A protein surface that sets greasy side chains beside charged ones poses a double problem: a binder must shield the hydrocarbon from water without stranding the charges. The site on this bacterial acetyltransferase, a helix together with nearby loop and strand residues, was such a surface. All the structures and binding effects described here were predicted by computation, and none was measured.

Target sequence: MILQGVDSKVAPSFPLKNRVARVLWGIAYVLFFLPTPRPFHAWRRGILRVFGARIGAGAHIYPRVRIWAPWNLSIGDLAGVANGVTLYSMEMIVLGERCVISQGAHLCTGSHDFNDPLFQLTAQPISIGRDAWICAEAFVCPGVQIEEGVVVGARSVVTRSLRESWTVYAGMPAKKISTRSGSGEKQ

Starting sequence of the 68-residue minibinder: QTFMEALFEILEKNDSEEAFAKWLEEKYEAVMNSPDPDSPKGRAEAALIRLLYYGVVQGEDPDFGWHR

The two are predicted to dock like this:
Amino acid sequence: MILQGVDSKVAPSFPLKNRVARVLWGIAYVLFFLPTPRPFHAWRRGILRVFGARIGAGAHIYPRVRIWAPWNLSIGDLAGVANGVTLYSMEMIVLGERCVISQGAHLCTGSHDFNDPLFQLTAQPISIGRDAWICAEAFVCPGVQIEEGVVVGARSVVTRSLRESWTVYAGMPAKKISTRSGSGEKQ
Amino acid sequence: QTFMEALFEILEKNDSEEAFAKWLEEKYEAVMNSPDPDSPKGRAEAALIRLLYYGVVQGEDPDFGWHR
């Protein structure tokens, strides 16, 4: 719940309760999430759920994943989120079942309106479809929806929604470069 | 009443950053004036209060500093 009409350079852009929750999450992250061994996925899922995340069965979220706010996460069954990923969840991030977010990728929901004299803080949700693969070090911009089975190539920058399922996109900005065999079609 | 219970109560009743800052200052003073402020419990409470004060009252905009 970003405060509207606040000069983001000189005053907080979030309500008091959100700012307290973020401090408490930061403490819990450093003490109970980050230092955990890699196979402790169930423990990390539990910690995130305590802080309001919806986490599906068998999801693998590695310890060096940076999360702005767990209460803005929904992660589907069997999804994988590798070390070095940033989930910049100022607004909802939805990860579909079995999707893979590879090392160093960045899902960024936050921005500023640079035409606003207050440099108004903004945020728009991101959704990643089931079976999608966001390759290493890719960057996904605010408000992007990525359809089922999409592959985003390494170090790509996704500036607009990727609406063709089972399609490979790459580059900066990311554009269609090929197709991927669809799940459940012909086999 | 635990510190966390008191924290949730003040947040339920109060949206004012100024009132919250004053509340944190009072809680910090209470820890420092307790019989054993250097105990593990006293140090932990003081540290938590300081983290809340810096992160909430004096906190910087995350966009200017936290990703770097």

At the start, binder Leu7, Leu11 and Phe20 gathered around target Leu16 and Val20, while binder Leu51, Leu52 and Val56 lay along the same target helix. Each design was made from and compared with the best so far, called the parent.

With tyrosine in place of Trp66, predicted binding was unchanged. In the binder's terminal loop, the tryptophan had only grazed target Trp68 and Tyr88. The binder shifted and the tyrosine settled against target His106, a new partner that brought no net advantage.

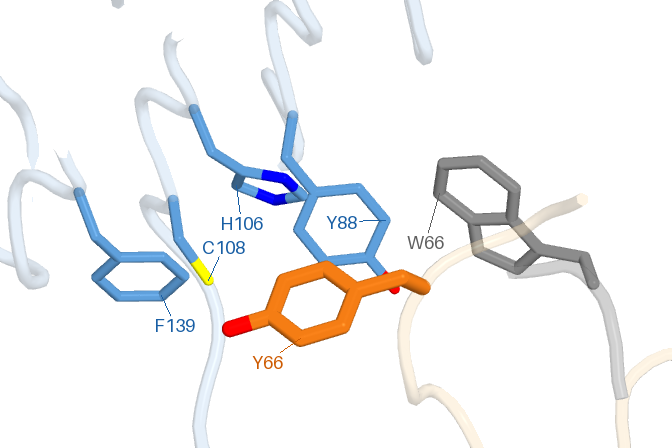
Tyrosine in place of Trp66 near target Tyr88 and His106, with the old side chain gray, the new one orange and target residues blue. Throughout, dashed lines are the polar contacts of just the one model drawn; the discussion ignores those that don't recur across predictions.

Tryptophan in place of Phe20, together with isoleucine in place of Trp66, ranked far lower. Phe20, on the second binder helix, had covered target Leu16 and Val20, and the variant could not be placed reliably. The larger indole may have fitted poorly, but the two substitutions could not be judged separately.

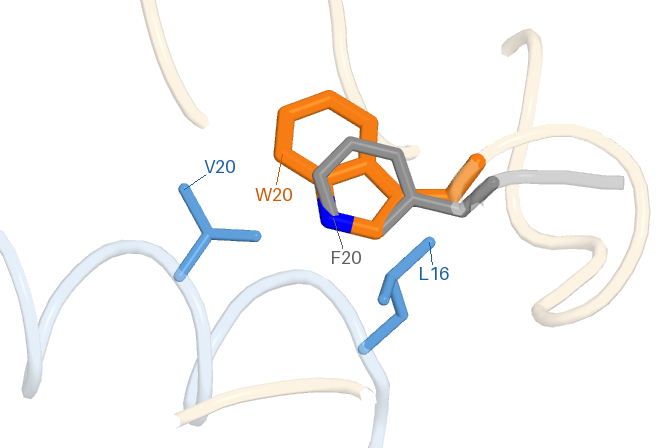
Tryptophan in place of Phe20, with target Leu16 and Val20.

Proline in place of Asp61 ranked level with the parent. The loop aspartate had no lasting partner, and proline merely brushed target Arg22. The binder moved and its Gly65 gained a backbone hydrogen bond to target Arg66, suggesting that the loop could adapt to a more rigid residue.

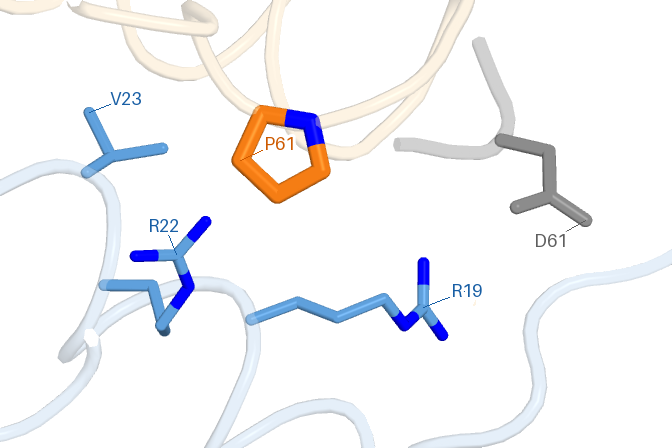
Proline in place of Asp61, with target Arg19, Arg22 and Val23.

With glutamine in place of Val56, predicted affinity fell sharply. From the third binder helix, valine had rested against target Arg19 and Val20 and made a backbone hydrogen bond to that arginine. No dependable binding mode remained, probably because a long polar side chain suited this close, nonpolar contact poorly.

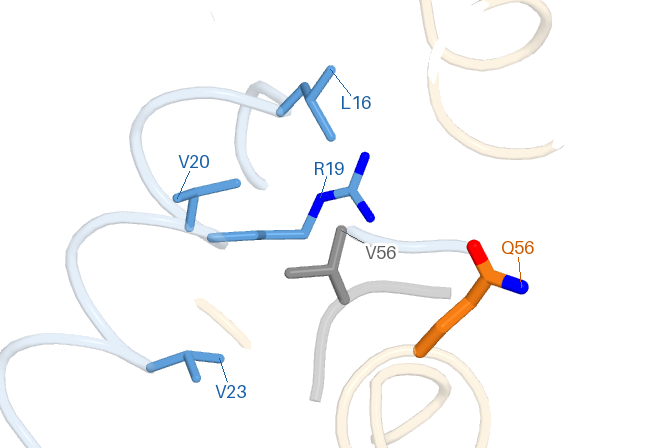
Glutamine in place of Val56, with target Arg19, Val20 and Val23.

A design with asparagine in place of Phe20 and methionine in place of Leu48 greatly underperformed in silico. Its position on the target was uncertain. Binder Leu48, in the third helix, had only skimmed target Leu24 and Ile27, so losing the aromatic cover over target Leu16 and Val20 seemed the likelier cause, although neither substitution was tested alone.

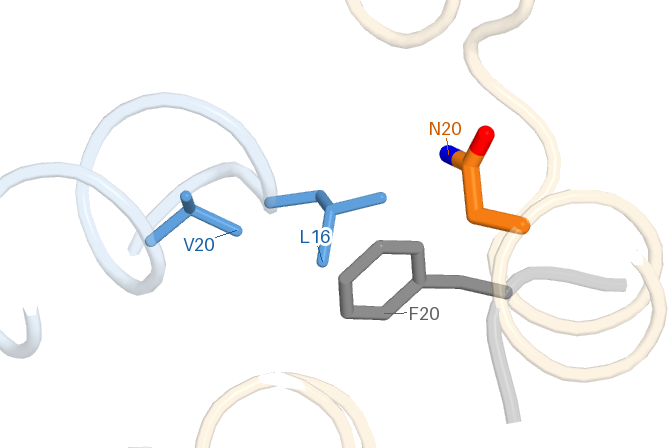
Asparagine in place of Phe20, with target Leu16 and Val20.

Phenylalanine in place of both Met4 and Asp63 had a neutral predicted effect. Position 4, on the first binder helix, scarcely reached target Leu24 with either residue. In the loop, Asp63 had grazed target Tyr88, whereas Phe63 lay over target Gly26, Ile27 and Val30. The binder shifted and its Phe64 engaged target Tyr29 and Arg66, but these additions did not displace the parent.

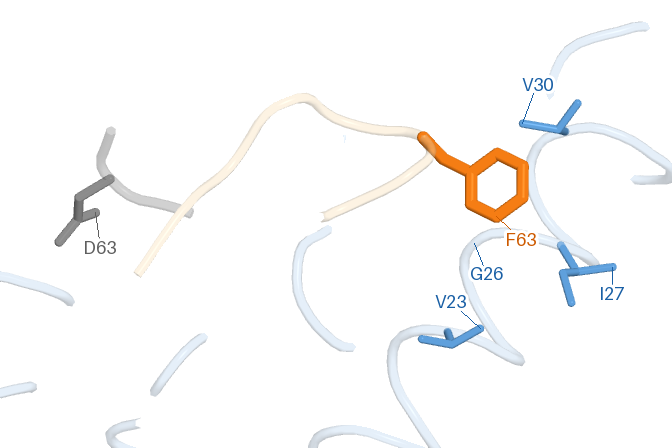
Phenylalanine in place of Asp63, with target Gly26, Ile27 and Val30.

Isoleucine in place of Leu11 left predicted binding unchanged. Both isomers reached from the first binder helix to target Leu16, Lys17 and Val20, so either hydrocarbon shape apparently served. A shift in the binder added a salt bridge from its Glu12 to target Lys17, without evident benefit.

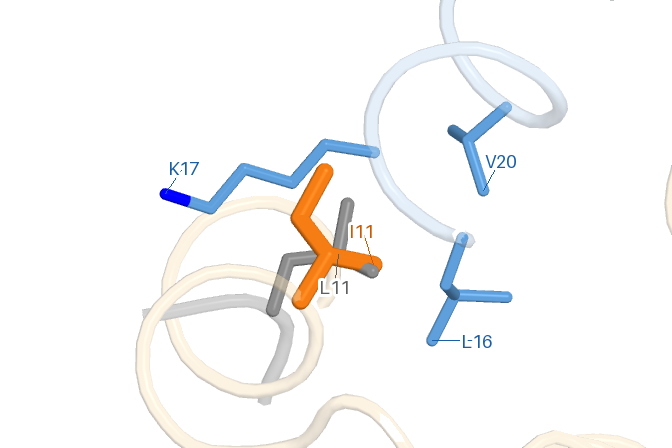
Isoleucine in place of Leu11, with target Leu16, Lys17 and Val20.

With glutamate in place of Asp61, predicted affinity held steady. The longer acid formed a salt bridge to target Arg22 that aspartate had lacked, and binder Pro62 and Phe64 met target Val23 and Val30, respectively. The cost of ordering and desolvating a flexible side chain may have offset these gains.

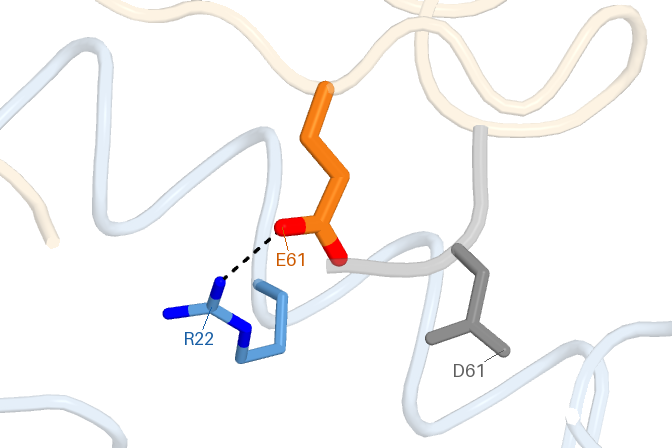
Glutamate in place of Asp61, with target Arg22.

Valine in place of Glu17 improved predicted binding, and this design became the parent. The second binder helix gave up a salt bridge to target Arg19, leaving valine in faint contact with that residue and target Leu16. As the binder repositioned, its Asp61 and Asp63 formed salt bridges with target Arg22 and Arg66, respectively, and its Phe64 leaned on the latter. The benefit plausibly came from this rearrangement more than from valine's own contacts.

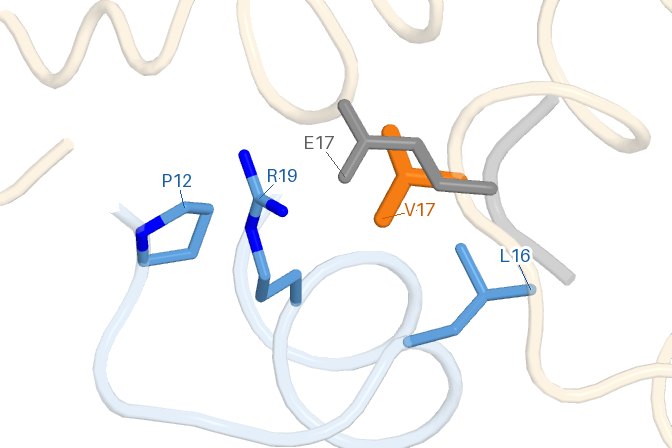
Valine in place of Glu17, with target Pro12, Leu16 and Arg19.

Phenylalanine in place of Asp63, combined with asparagine in place of Arg68, outperformed the parent in silico, and both were carried forward. Binder position 63 exchanged its salt bridge and backbone hydrogen bond with target Arg66 for a seat on target Gly26, Ile27 and Val30, where glycine's lack of a side chain presumably left room for a ring. The binder's terminal arginine had loosely touched target residues 10 to 13 and Arg19; asparagine made a hydrogen bond to target Ser13, backbone to backbone.

The binder also shifted, its Phe64 leaving target Ile67, Trp68 and Tyr88 for target Trp25 and Tyr29. Neither substitution could take sole credit, particularly since Phe63 had appeared earlier in a neutral design.

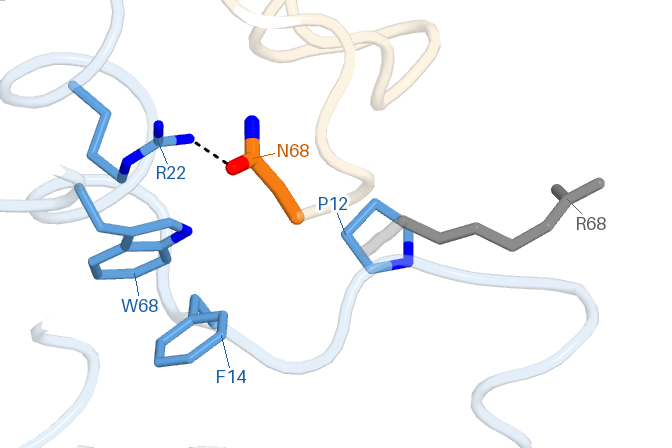
Asparagine in place of Arg68, with target Pro12, Phe14, Arg22 and Trp68.

Alanine in place of Leu51 reduced predicted binding. Leucine had pressed against target Ile27 from the third binder helix, but a methyl group hardly reached it or target Val23. Binder Val17 and Phe64 also lost their respective contacts with target Leu16 and Trp25, consistent with a looser hydrophobic interface.

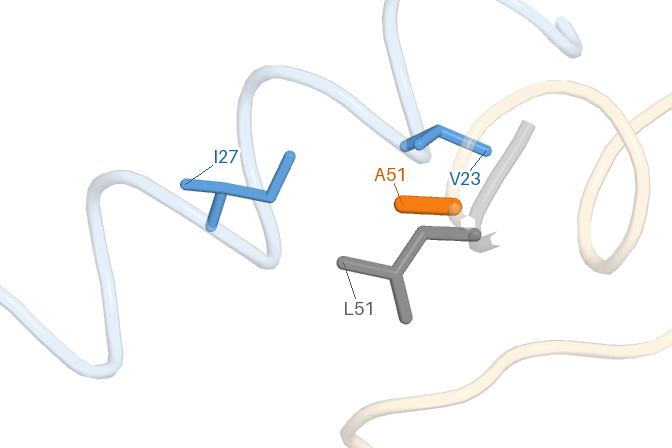
Alanine in place of Leu51, with target Val23 and Ile27.

For histidine in place of Asn68, the predicted effect was negative. The main-chain hydrogen bond moved from target Ser13 to Phe14, while binder Val17, Phe64 and Trp66 parted from target Leu16, Trp25 and Arg66, respectively. Accommodating the ring may have disturbed the rest of the loop.

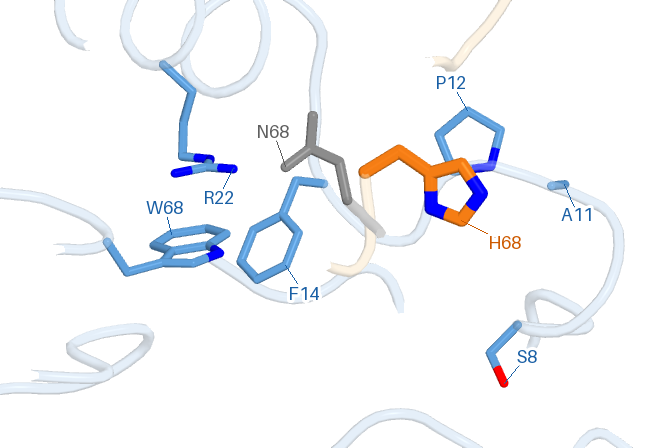
Histidine in place of Asn68, with target Pro12, Phe14 and Arg22.

Isoleucine in place of Asn68 ranked lower. The bond to target Ser13 disappeared with no persistent contact to replace it, and binder Phe64 slipped off target Trp25. A branched hydrocarbon seemed less suited to seating this terminus than a small amide.

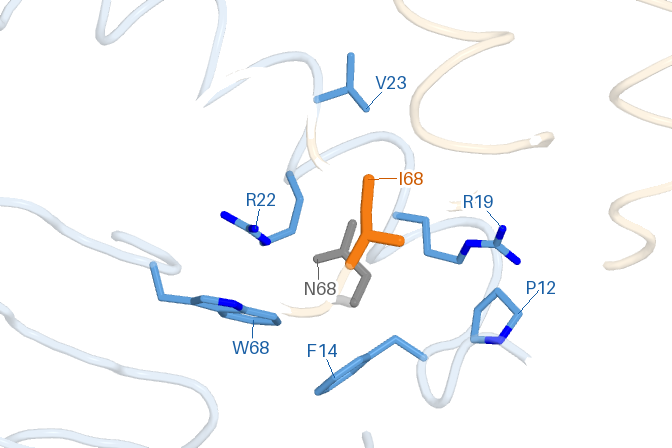
Isoleucine in place of Asn68, with target Pro12, Phe14 and Arg22.

With methionine in place of Val56 and tryptophan in place of Phe64, predicted affinity fell steeply. Methionine kept the backbone hydrogen bond to target Arg19 but lay against target Leu16 instead of Arg19 and Val20. In the shifted complex, binder position 64 left target Trp25, Tyr29 and Arg66 for Trp68, Thr86 and Tyr88, and binder Phe63 lost target Ile27 and Val30. Either enlargement, or both, could have drawn the loop off the target helix.

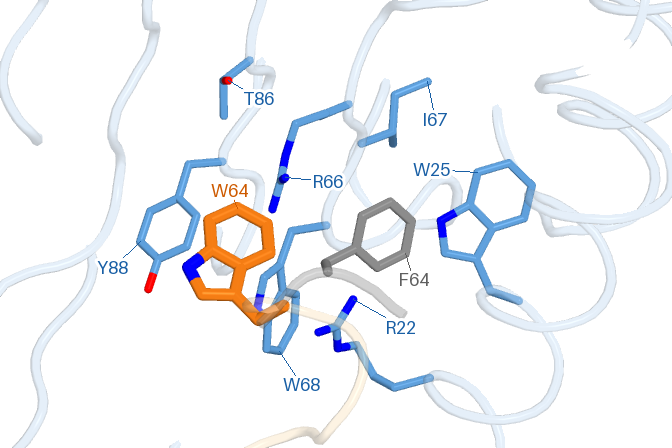
Tryptophan in place of Phe64, with target Trp25, Arg66, Trp68 and Tyr88.

Glutamine in place of Asp61 underperformed in silico. The salt bridge to target Arg22 became a packing contact, and binder Phe64 lost both target Trp25 and its hydrogen bond to target Arg66. New hydrogen bonds to the backbone of target Arg19 and Val23 did not compensate, nor did contact between binder Asn68 and target Pro12. The charge, dispensable in the starting design, apparently mattered once the loop had rearranged.

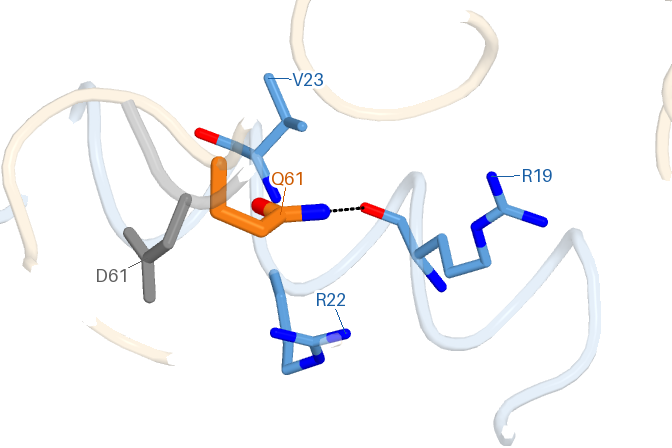
Glutamine in place of Asp61, with target Arg19, Arg22 and Val23.

With arginine in place of Tyr54, predicted affinity rose, and the design became the parent. Neither residue at this position in the third binder helix touched the target consistently, and binder Val17 lost its hold on target Leu16. The contacts did not explain the gain.

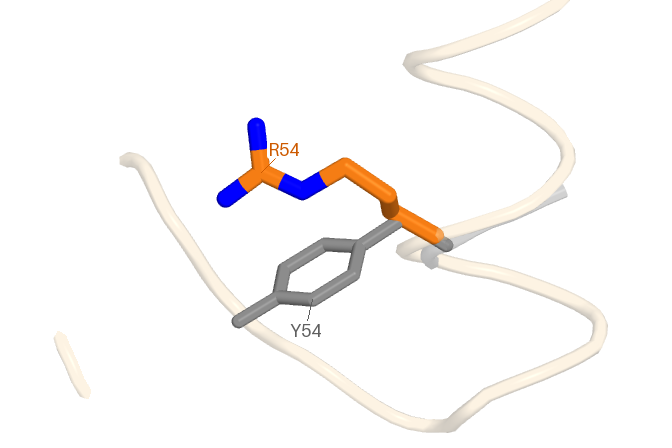
Arginine in place of Tyr54, with no target residue near enough to be shown.

Glutamate in place of Val56 had a strongly negative predicted effect. Valine's fit against target Arg19 and Val20 gave way to a complex that could not be modelled with confidence. Despite the nearby arginine, the acid fared as glutamine had, suggesting that this position needed a nonpolar side chain.

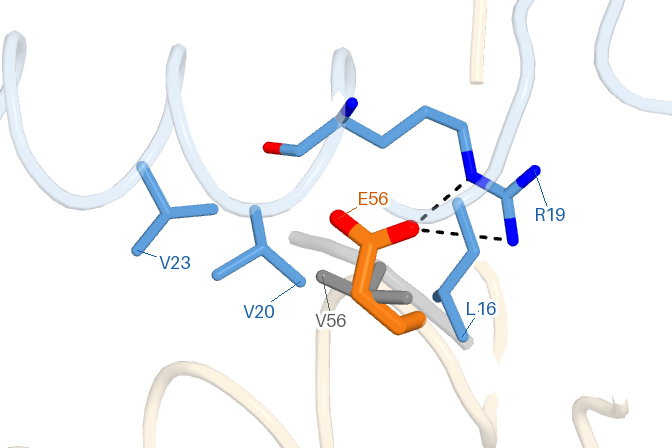
Glutamate in place of Val56, with target Arg19, Val20 and Val23.

Isoleucine in place of Phe20 greatly reduced predicted binding. Where the ring had spanned target Leu16 and Val20, isoleucine only brushed the leucine, and binder Leu7 also lost target Val20. Hydrophobicity alone appeared insufficient without the ring's reach and shape.

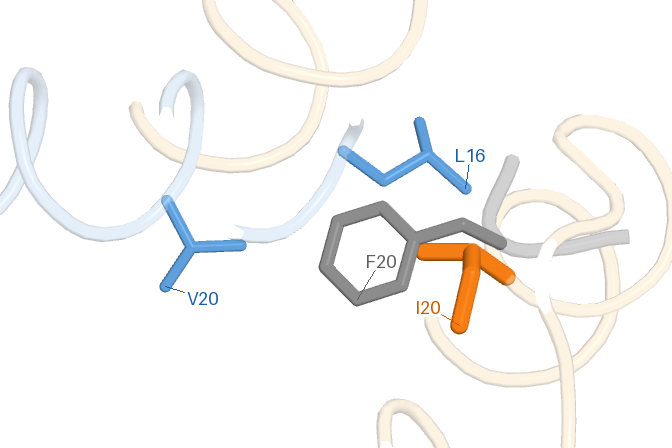
Isoleucine in place of Phe20, with target Leu16 and Val20.

The best design overall carried valine in place of Glu17, arginine in place of Tyr54, phenylalanine in place of Asp63 and asparagine in place of Arg68. It ranked far higher than the start, and its interface was predicted with confidence.

Final sequence: QTFMEALFEILEKNDSVEAFAKWLEEKYEAVMNSPDPDSPKGRAEAALIRLLYRGVVQGEDPFFGWHN

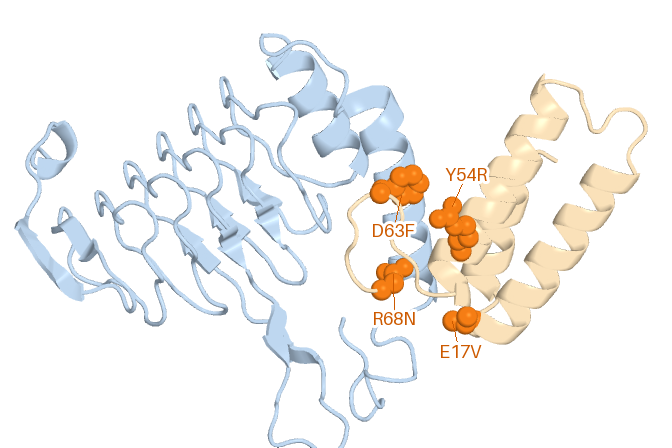
The final complex, with the target pale blue, the binder pale orange and side chains that differ from the start as orange spheres.

For this target, the predictions favored a fitted hydrophobic cover along the helix. Binder Leu7, Leu11, Phe20 and Val56 enclosed the patch around target Leu16 and Val20, while binder Leu52 and Leu51 met target Val23 and Ile27. The preferred binder residues were phenylalanine at 20, a compact nonpolar valine at 56 and a side chain with leucine's reach at 51; position 11 accepted leucine or isoleucine.

In the binder's loop, the favored arrangement placed an acid at 61 and a small amide at 68, both ultimately engaging target Arg22. Binder Phe63 covered target Gly26, Ile27 and Val30, binder Phe64 met target Trp25, Tyr29 and Arg66, and binder Trp66 lay across the adjoining loop and strand. Valine at binder position 17 and arginine at 54 were also preferred, though neither made close contact. The predictions argued against polar residues at 56, smaller side chains at 20 or 51, histidine or isoleucine at 68, and neutralizing Asp61 once it had a partner.